Scientist: The target is a DUF4384 domain-containing protein from Thermaceae, and its site is a patch of strands and loops.

Target: MRKLMLFLGLAGLLSACTVTTQGGARVNLRFGVDLTPTIIRLEPDRGPGSTYFVGEFVKFYLSLDRPGYVALVAIDPNGQTYEFSRYYLQAGSHLLSGPQGNPNFGFQLRPPRGLERVRAIYTDSPYPPGFTFSGVYTYETWDRQTSIYLRQTGARIRDVAETYFYIR

Starting 86-residue minibinder: MKVNKIKKELKDTGYELEVLSAHRGIVVFKVTNKKGNVRQVNLSQYSDDEDAKVYFNGFPGAEFKFTKKEKKEIIEFYKELRKKLK

Predicted complex (target, then binder):
Amino acid sequence: MRKLMLFLGLAGLLSACTVTTQGGARVNLRFGVDLTPTIIRLEPDRGPGSTYFVGEFVKFYLSLDRPGYVALVAIDPNGQTYEFSRYYLQAGSHLLSGPQGNPNFGFQLRPPRGLERVRAIYTDSPYPPGFTFSGVYTYETWDRQTSIYLRQTGARIRDVAETYFYIR
Amino acid sequence: MKVNKIKKELKDTGYELEVLSAHRGIVVFKVTNKKGNVRQVNLSQYSDDEDAKVYFNGFPGAEFKFTKKEKKEIIEFYKELRKKLK
Repeated sequence: MRKLMLFLGLAGLLSACTVTTQGGARVNLRFGVDLTPTIIRLEPDRGPGSTYFVGEFVKFYLSLDRPGYVALVAIDPNGQTYEFSRYYLQAGSHLLSGPQGNPNFGFQLRPPRGLERVRAIYTDSPYPPGFTFSGVYTYETWDRQTSIYLRQTGARIRDVAETYFYIR
Repeated sequence: MKVNKIKKELKDTGYELEVLSAHRGIVVFKVTNKKGNVRQVNLSQYSDDEDAKVYFNGFPGAEFKFTKKEKKEIIEFYKELRKKLK
């Protein structure tokens, strides 16, 4: 459970107020970046570990305890990282289904099939231009790059949450 | 090629456009104006339909705004790039 598919890290983010996280969702903290638990919930609309088919749409529940900037980033089943949306959001619960203020359908799922991992990255200030996630990362390299990214934002308040689902 | 034409038109207006990432129909652009001010925007299409709406996502209050013409040209560039990435 913790090892590959459902990090206790998501439960650890809900439990991050209790400091119970284990594993990769918090590895980027170990590289000199302090996180403040501002992301209360991040899940695909069918729940973590759920299955979607190619061509279907995914949406994300995201809850924040305060307003701020959120980037959605993913590692696809082949390890390719990419950022797929940015928002400025108020505190409270949100259903994210596309660019801020417009989408009705969700994010359409495309090959490759397999495990998709998604992170929400919160900052209290906007992301600097010219910084994004791109390339093929291992899960551990993803944590390092997330830490580097957060250091470069200059944000005073930062958080990272992670979820996952399967594409068939 | 139409992609090169759009890039020339953006250069003629004093904007530079760089692709930072392209994956699964999502393209992240870095746009630099004549003053050297930089903005990053994500363009995406939330289905594979050719006429599906293209979303132009950038944070409000960036140092410069895109004109309606600039948005149209960037969207056309995104669509041409997406065809090549398929």

How do they meet?

Colleague: Binder strands and loops lie against target Y82 and F84 and the target loops around P99, R110 and G130. Structures and outcomes alike are computed, with nothing measured in a lab. Each mutant is compared with the baseline, the best design so far.

Scientist: Is it true that R24N with I26V would leave binding unaffected?

Colleague: No, predicted binding drops sharply. Binder loop residue R24 salt-bridges target E116 and hydrogen-bonds to target Y82 and the R110–P112 backbone, while binder I26 rests against target Y82 and F84. The shorter replacements probably cannot reach as far, though the mutant has no reliable placement.

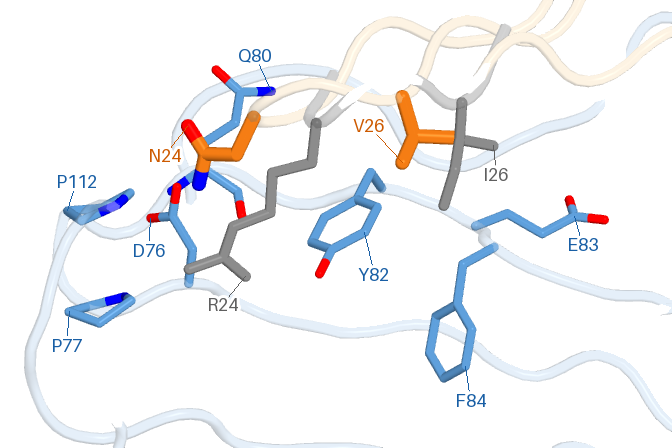
R24N and I26V overlaid on the baseline pose near target Y82 and F84, with old side chains gray, new ones orange and target residues blue. These views use one predicted model apiece and draw its polar contacts as dashes; the discussion ignores those that don't recur across predictions.

Scientist: Does H23W with V38I tend to improve or spoil binding?

Colleague: It is predicted to spoil it badly. On the binder's strands, H23 hydrogen-bonds to target D76 and V38 touches target P129. Tryptophan may be too bulky to keep that bond, but the new contacts are uncertain.

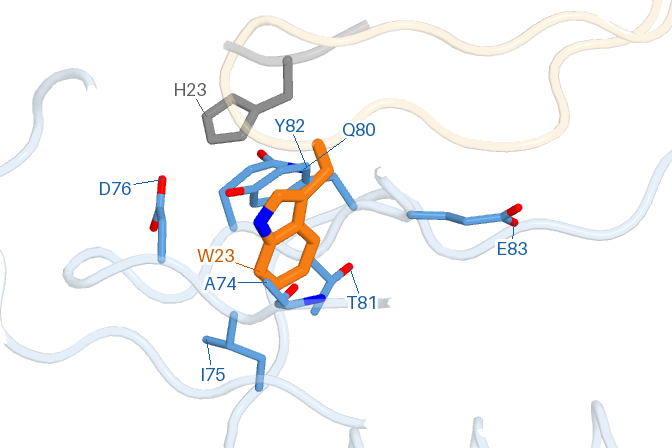
H23W overlaid on the baseline pose near target D76, Q80 and Y82.

Scientist: Characterise the outcome of R39K with N57Q.

Colleague: Greatly impaired predicted binding, with no dependable pose. Binder R39 only grazes target P129, whereas strand residue N57 of the binder hydrogen-bonds to target R86's backbone. A longer amide might misalign that bond.

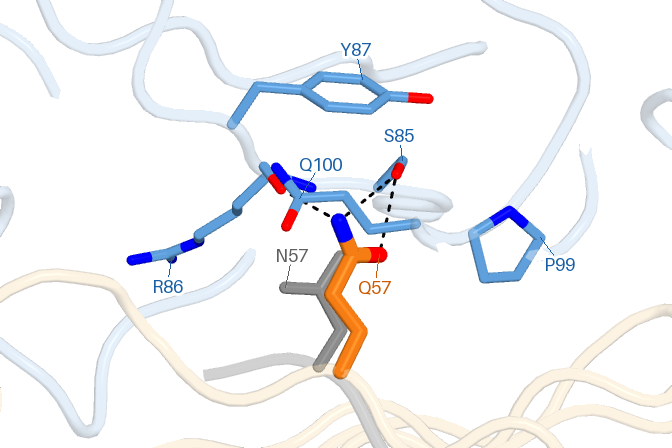
N57Q beside target R86 and P99.

Scientist: Would R24L with D48H leave binding unaffected?

Colleague: No, modelled binding falls steeply, and the placement is unresolved. Binder loop residue D48 pairs with target R110, as binder R24 does with target E116, so this mutant probably forfeits both salt bridges.

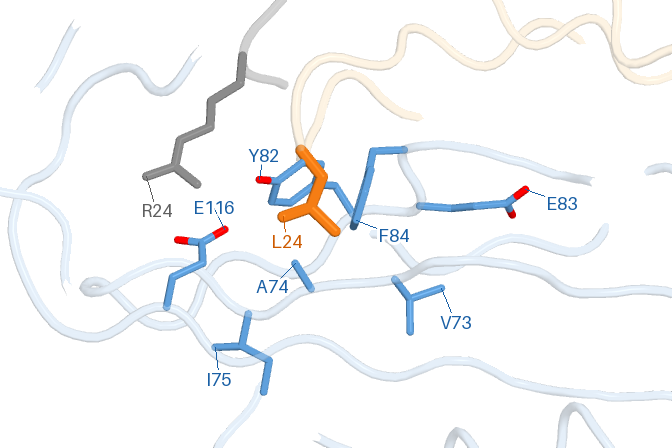
R24L overlaid on the baseline pose near target Y82 and E116.

Scientist: Does F59Q with R82T help or hurt?

Colleague: It hurts predicted binding severely, leaving no trustworthy pose. Binder loop residue F59 lies against target R86 and Y127. Losing that ring may outweigh any relief from removing the binder's helical R82, a like charge near target R110.

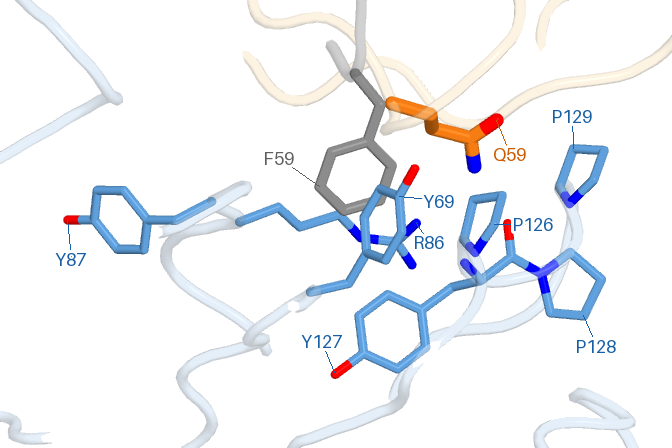
F59Q overlaid on the baseline pose near target R86 and Y127.

Scientist: What is the outcome of N42Q with N57Y?

Colleague: Much weaker predicted binding. Binder strand residue N42 brushes target E83–S85. Tyrosine may be too large to preserve binder N57's bond to the target backbone, but the mutant cannot be placed confidently.

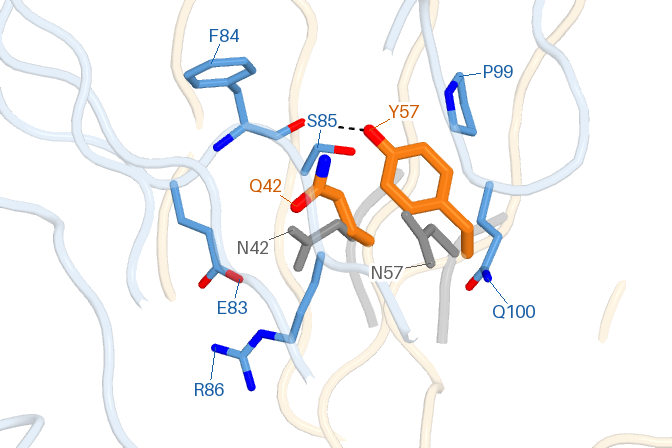
N57Y and N42Q beside target E83, R86 and P99.

Scientist: Is binding unaffected by N4S with Y46Q?

Colleague: No, predicted binding rises, and this becomes the baseline. Binder position 4 makes no steady contact. Binder loop residue Y46 lies against target G98, P99 and F107, whereas glutamine meets target F105. Binder Q40 also switches its hydrogen bonds from the target's G130 and F131 backbone to its E83 and R86. The smaller side chain may let the binder settle differently.

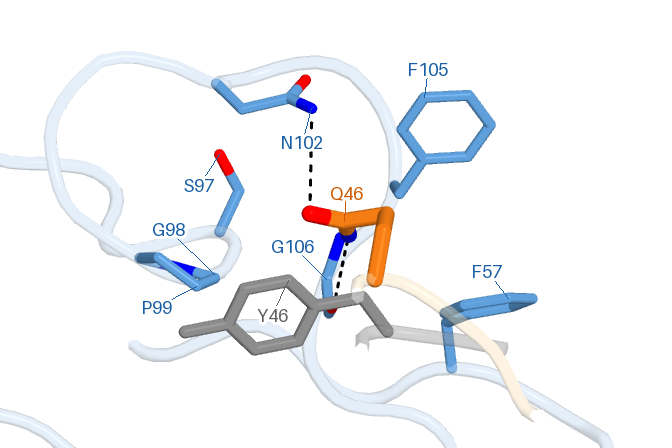
Y46Q beside target G98, P99 and F105.

Scientist: Do S21K, R24K and R39K together improve or spoil binding?

Colleague: They spoil it badly in the prediction, which settles on no pose. Binder S21 hydrogen-bonds to target F133's backbone, and binder R39 touches target Y127. Lysine keeps binder R24's charge but probably cannot reproduce its spread of hydrogen bonds, though any of the three could be responsible.

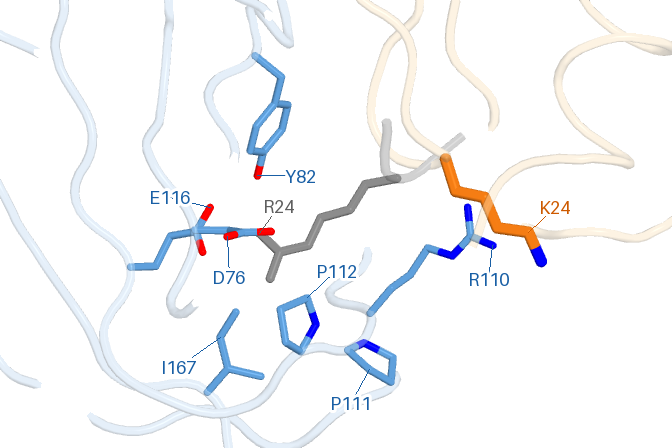
R24K overlaid on the baseline pose near target Y82, R110 and E116.

Scientist: Characterise V28I with N42Q.

Colleague: Greatly impaired predicted binding. Binder strand position 28 keeps target T132 and adds E83, while binder position 42 trades a hydrogen bond with target E83 for one with F84's backbone. Binder Q40 swings back, and binder N57 loses its bond to target R86. The extra bulk may shift the sheet.

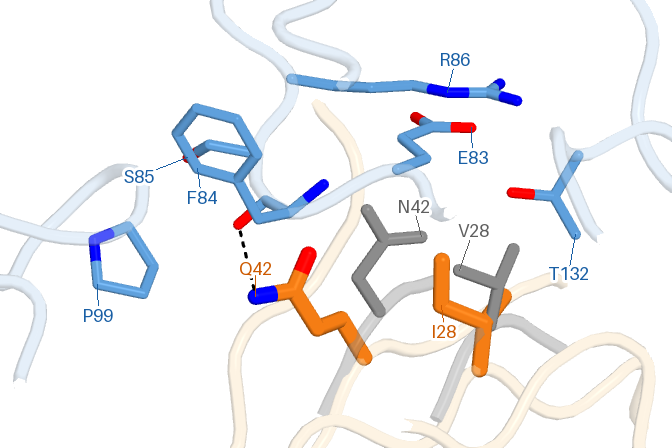
N42Q and V28I beside target E83, F84 and T132.

Scientist: Would Q45S with F59Q leave binding as it is?

Colleague: No, predicted binding drops sharply. Binder loop residue S45 just reaches target R110. Binder position 59 exchanges packing against target Y69, R86, Y87 and P126 for a hydrogen bond to Y127's backbone, possibly a poor trade here. Binder D48 also loses its backbone bond to target Q108.

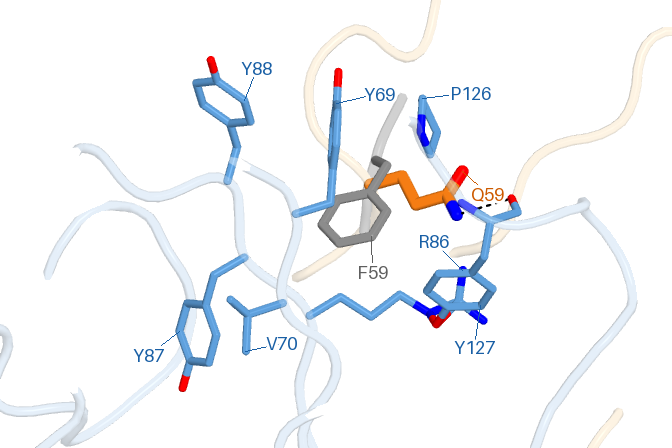
F59Q beside target Y69, R86 and Y127.

Scientist: Does I26W with D48E help or hurt?

Colleague: It is expected to hurt greatly, and no reliable pose emerges. Tryptophan may crowd target Y82 and F84, while glutamate keeps the charge but may misplace it relative to target R110.

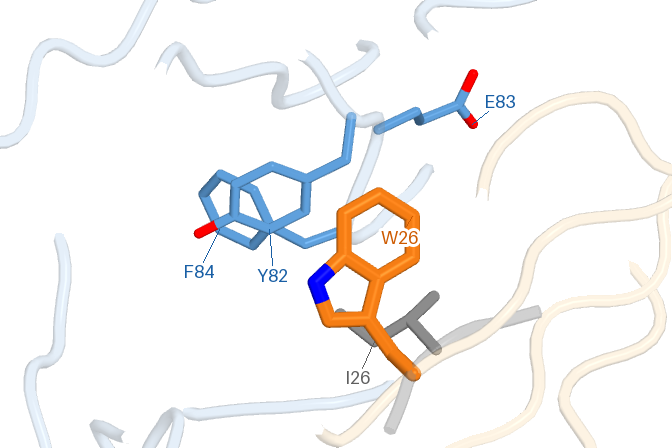
I26W overlaid on the baseline pose near target Y82 and F84.

Scientist: What is the outcome of Y15L with Q45S?

Colleague: Improved predicted binding, so both substitutions carry forward. Binder strand position 15 has no steady contact, and binder S45 only skims target R110. Binder Q40 returns to target P129–F131, while binder R24 stops packing against target Y82. These contacts do not clearly explain the gain.

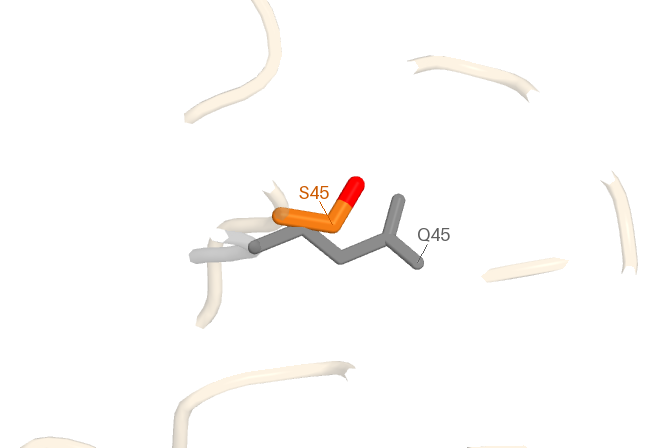
Q45S, with no target residue close enough to draw.

Scientist: Is it true that H23F with R24G would make no difference?

Colleague: No, computed binding falls steeply, with the placement uncertain. Phenylalanine cannot make histidine's hydrogen bond to target D76, and glycine has no side chain to reach target E116. Either loss could account for it.

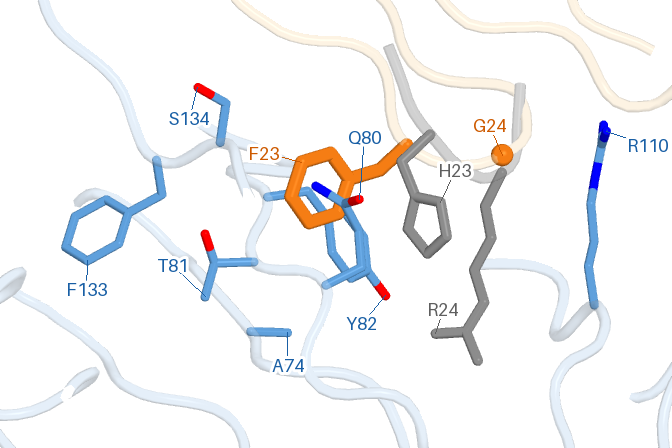
R24G and H23F overlaid on the baseline pose near target Q80, Y82 and R110.

Scientist: Do E16I, N57E and F59Q together improve or spoil binding?

Colleague: They improve predicted binding and join the baseline. Binder position 16 has no steady contact. Binder E57 keeps a hydrogen bond to target S85, exchanges the target's R86 backbone for Q100's, and nestles against target P99 and Q100. Binder Q59 again bonds to target Y127's backbone. Since F59Q also appears in two much poorer mutants, its value probably depends on its surroundings, perhaps binder E57.

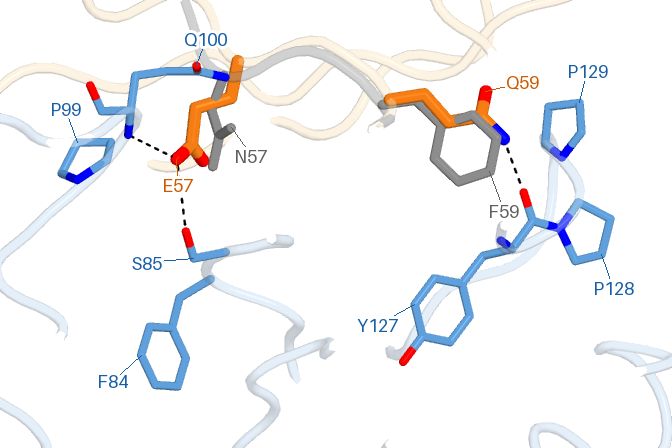
N57E and F59Q beside target S85, Q100 and Y127.

Scientist: Characterise R24A with Y55F.

Colleague: Severely impaired predicted binding, without a dependable pose. Alanine cannot sustain arginine's polar network, and phenylalanine lacks the hydroxyl through which binder strand residue Y55 presumably bonds to target N102.

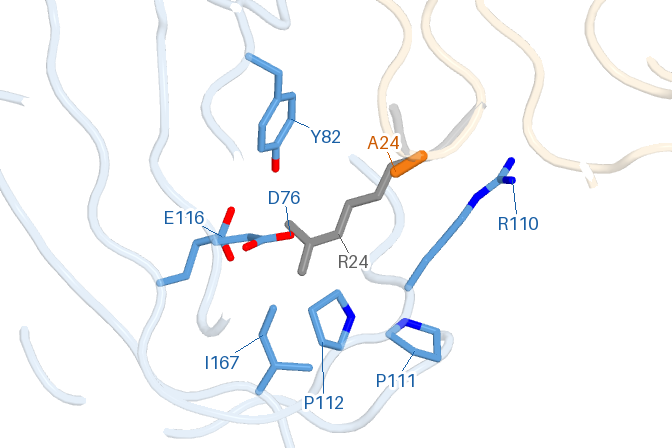
R24A overlaid on the baseline pose near target Y82, R110 and E116.

Scientist: Would L20V, S44I and Q46L leave binding unaffected?

Colleague: No, predicted binding drops a long way. Binder V20 retains leucine's contacts, binder I44 presses against target P99, and binder L46 meets target F105. Binder N42 moves its bond from target F84's backbone to E83. Nothing here clearly explains so large a loss.

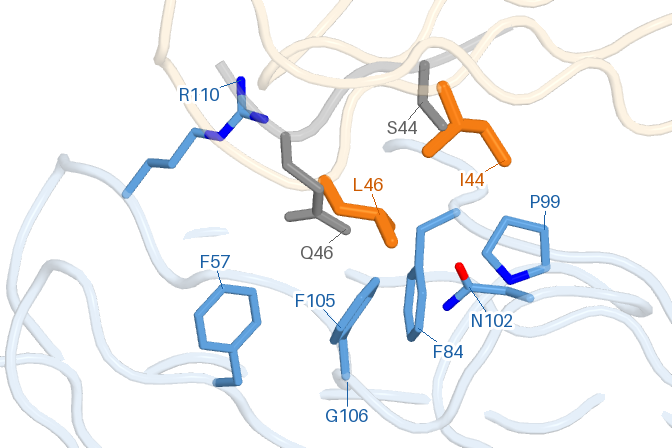
Q46L and S44I beside target P99 and F105.

Scientist: Does M1H with L20N help or hurt?

Colleague: It hurts modelled binding greatly. Binder position 1 loses a faint contact with target Q80. Binder strand position 20 gains a hydrogen bond to target P129's backbone but loses packing against target G130 and its backbone bond to target S134. Binder S21, I26 and V28 also lose contacts, suggesting that a polar residue here unsettles the sheet's fit.

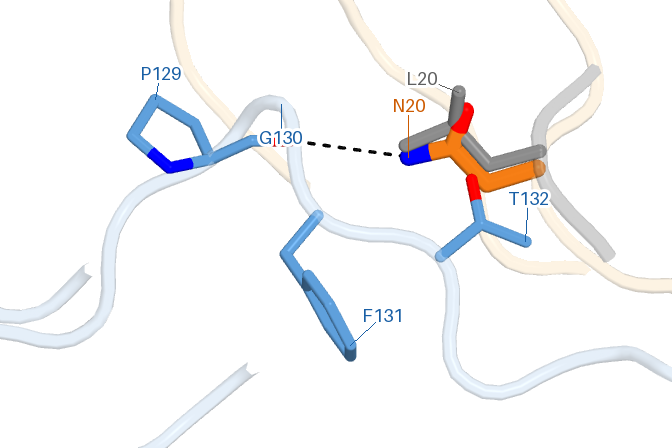
L20N beside target P129, G130 and T132.

Scientist: Which design is best overall?

Colleague: The one carrying N4S, Y15L, E16I, Q45S, Y46Q, N57E and F59Q. Its predicted binding is far better than the starting design's, and its interface is modelled confidently.

Final design: MKVSKIKKELKDTGLILEVLSAHRGIVVFKVTNKKGNVRQVNLSSQSDDEDAKVYFEGQPGAEFKFTKKEKKEIIEFYKELRKKLK

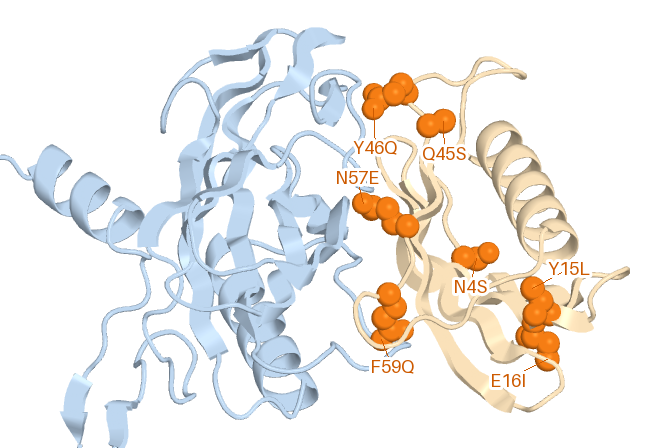
The final complex, with the target pale blue, the binder pale orange and side chains that differ from the start as orange spheres.

Scientist: What does this target want from a binder?

Colleague: The predictions favor arginine at binder position 24, reaching target E116, Y82 and the R110–P112 backbone. Every mutant replacing it fares far worse, even with lysine, although no substitution is tested alone. They also favor keeping binder H23 opposite target D76, binder D48 opposite target R110, and binder Y55 beside target P99 and N102.

On the binder's strands, the moderately sized hydrophobic L20, I26 and V28 cover target G130, T132, Y82 and F84, while the binder's Q40 and N42 amides bond to target backbone. Binder E57 and Q59 are favored in combination, for polar contacts with target S85, Q100 and Y127.

The predictions argue against tryptophan at binder position 23 or 26, asparagine at 20, and lengthening 42 or 48. They also caution against assuming that added hydrophobic contact helps, or that a substitution behaves the same way in every baseline.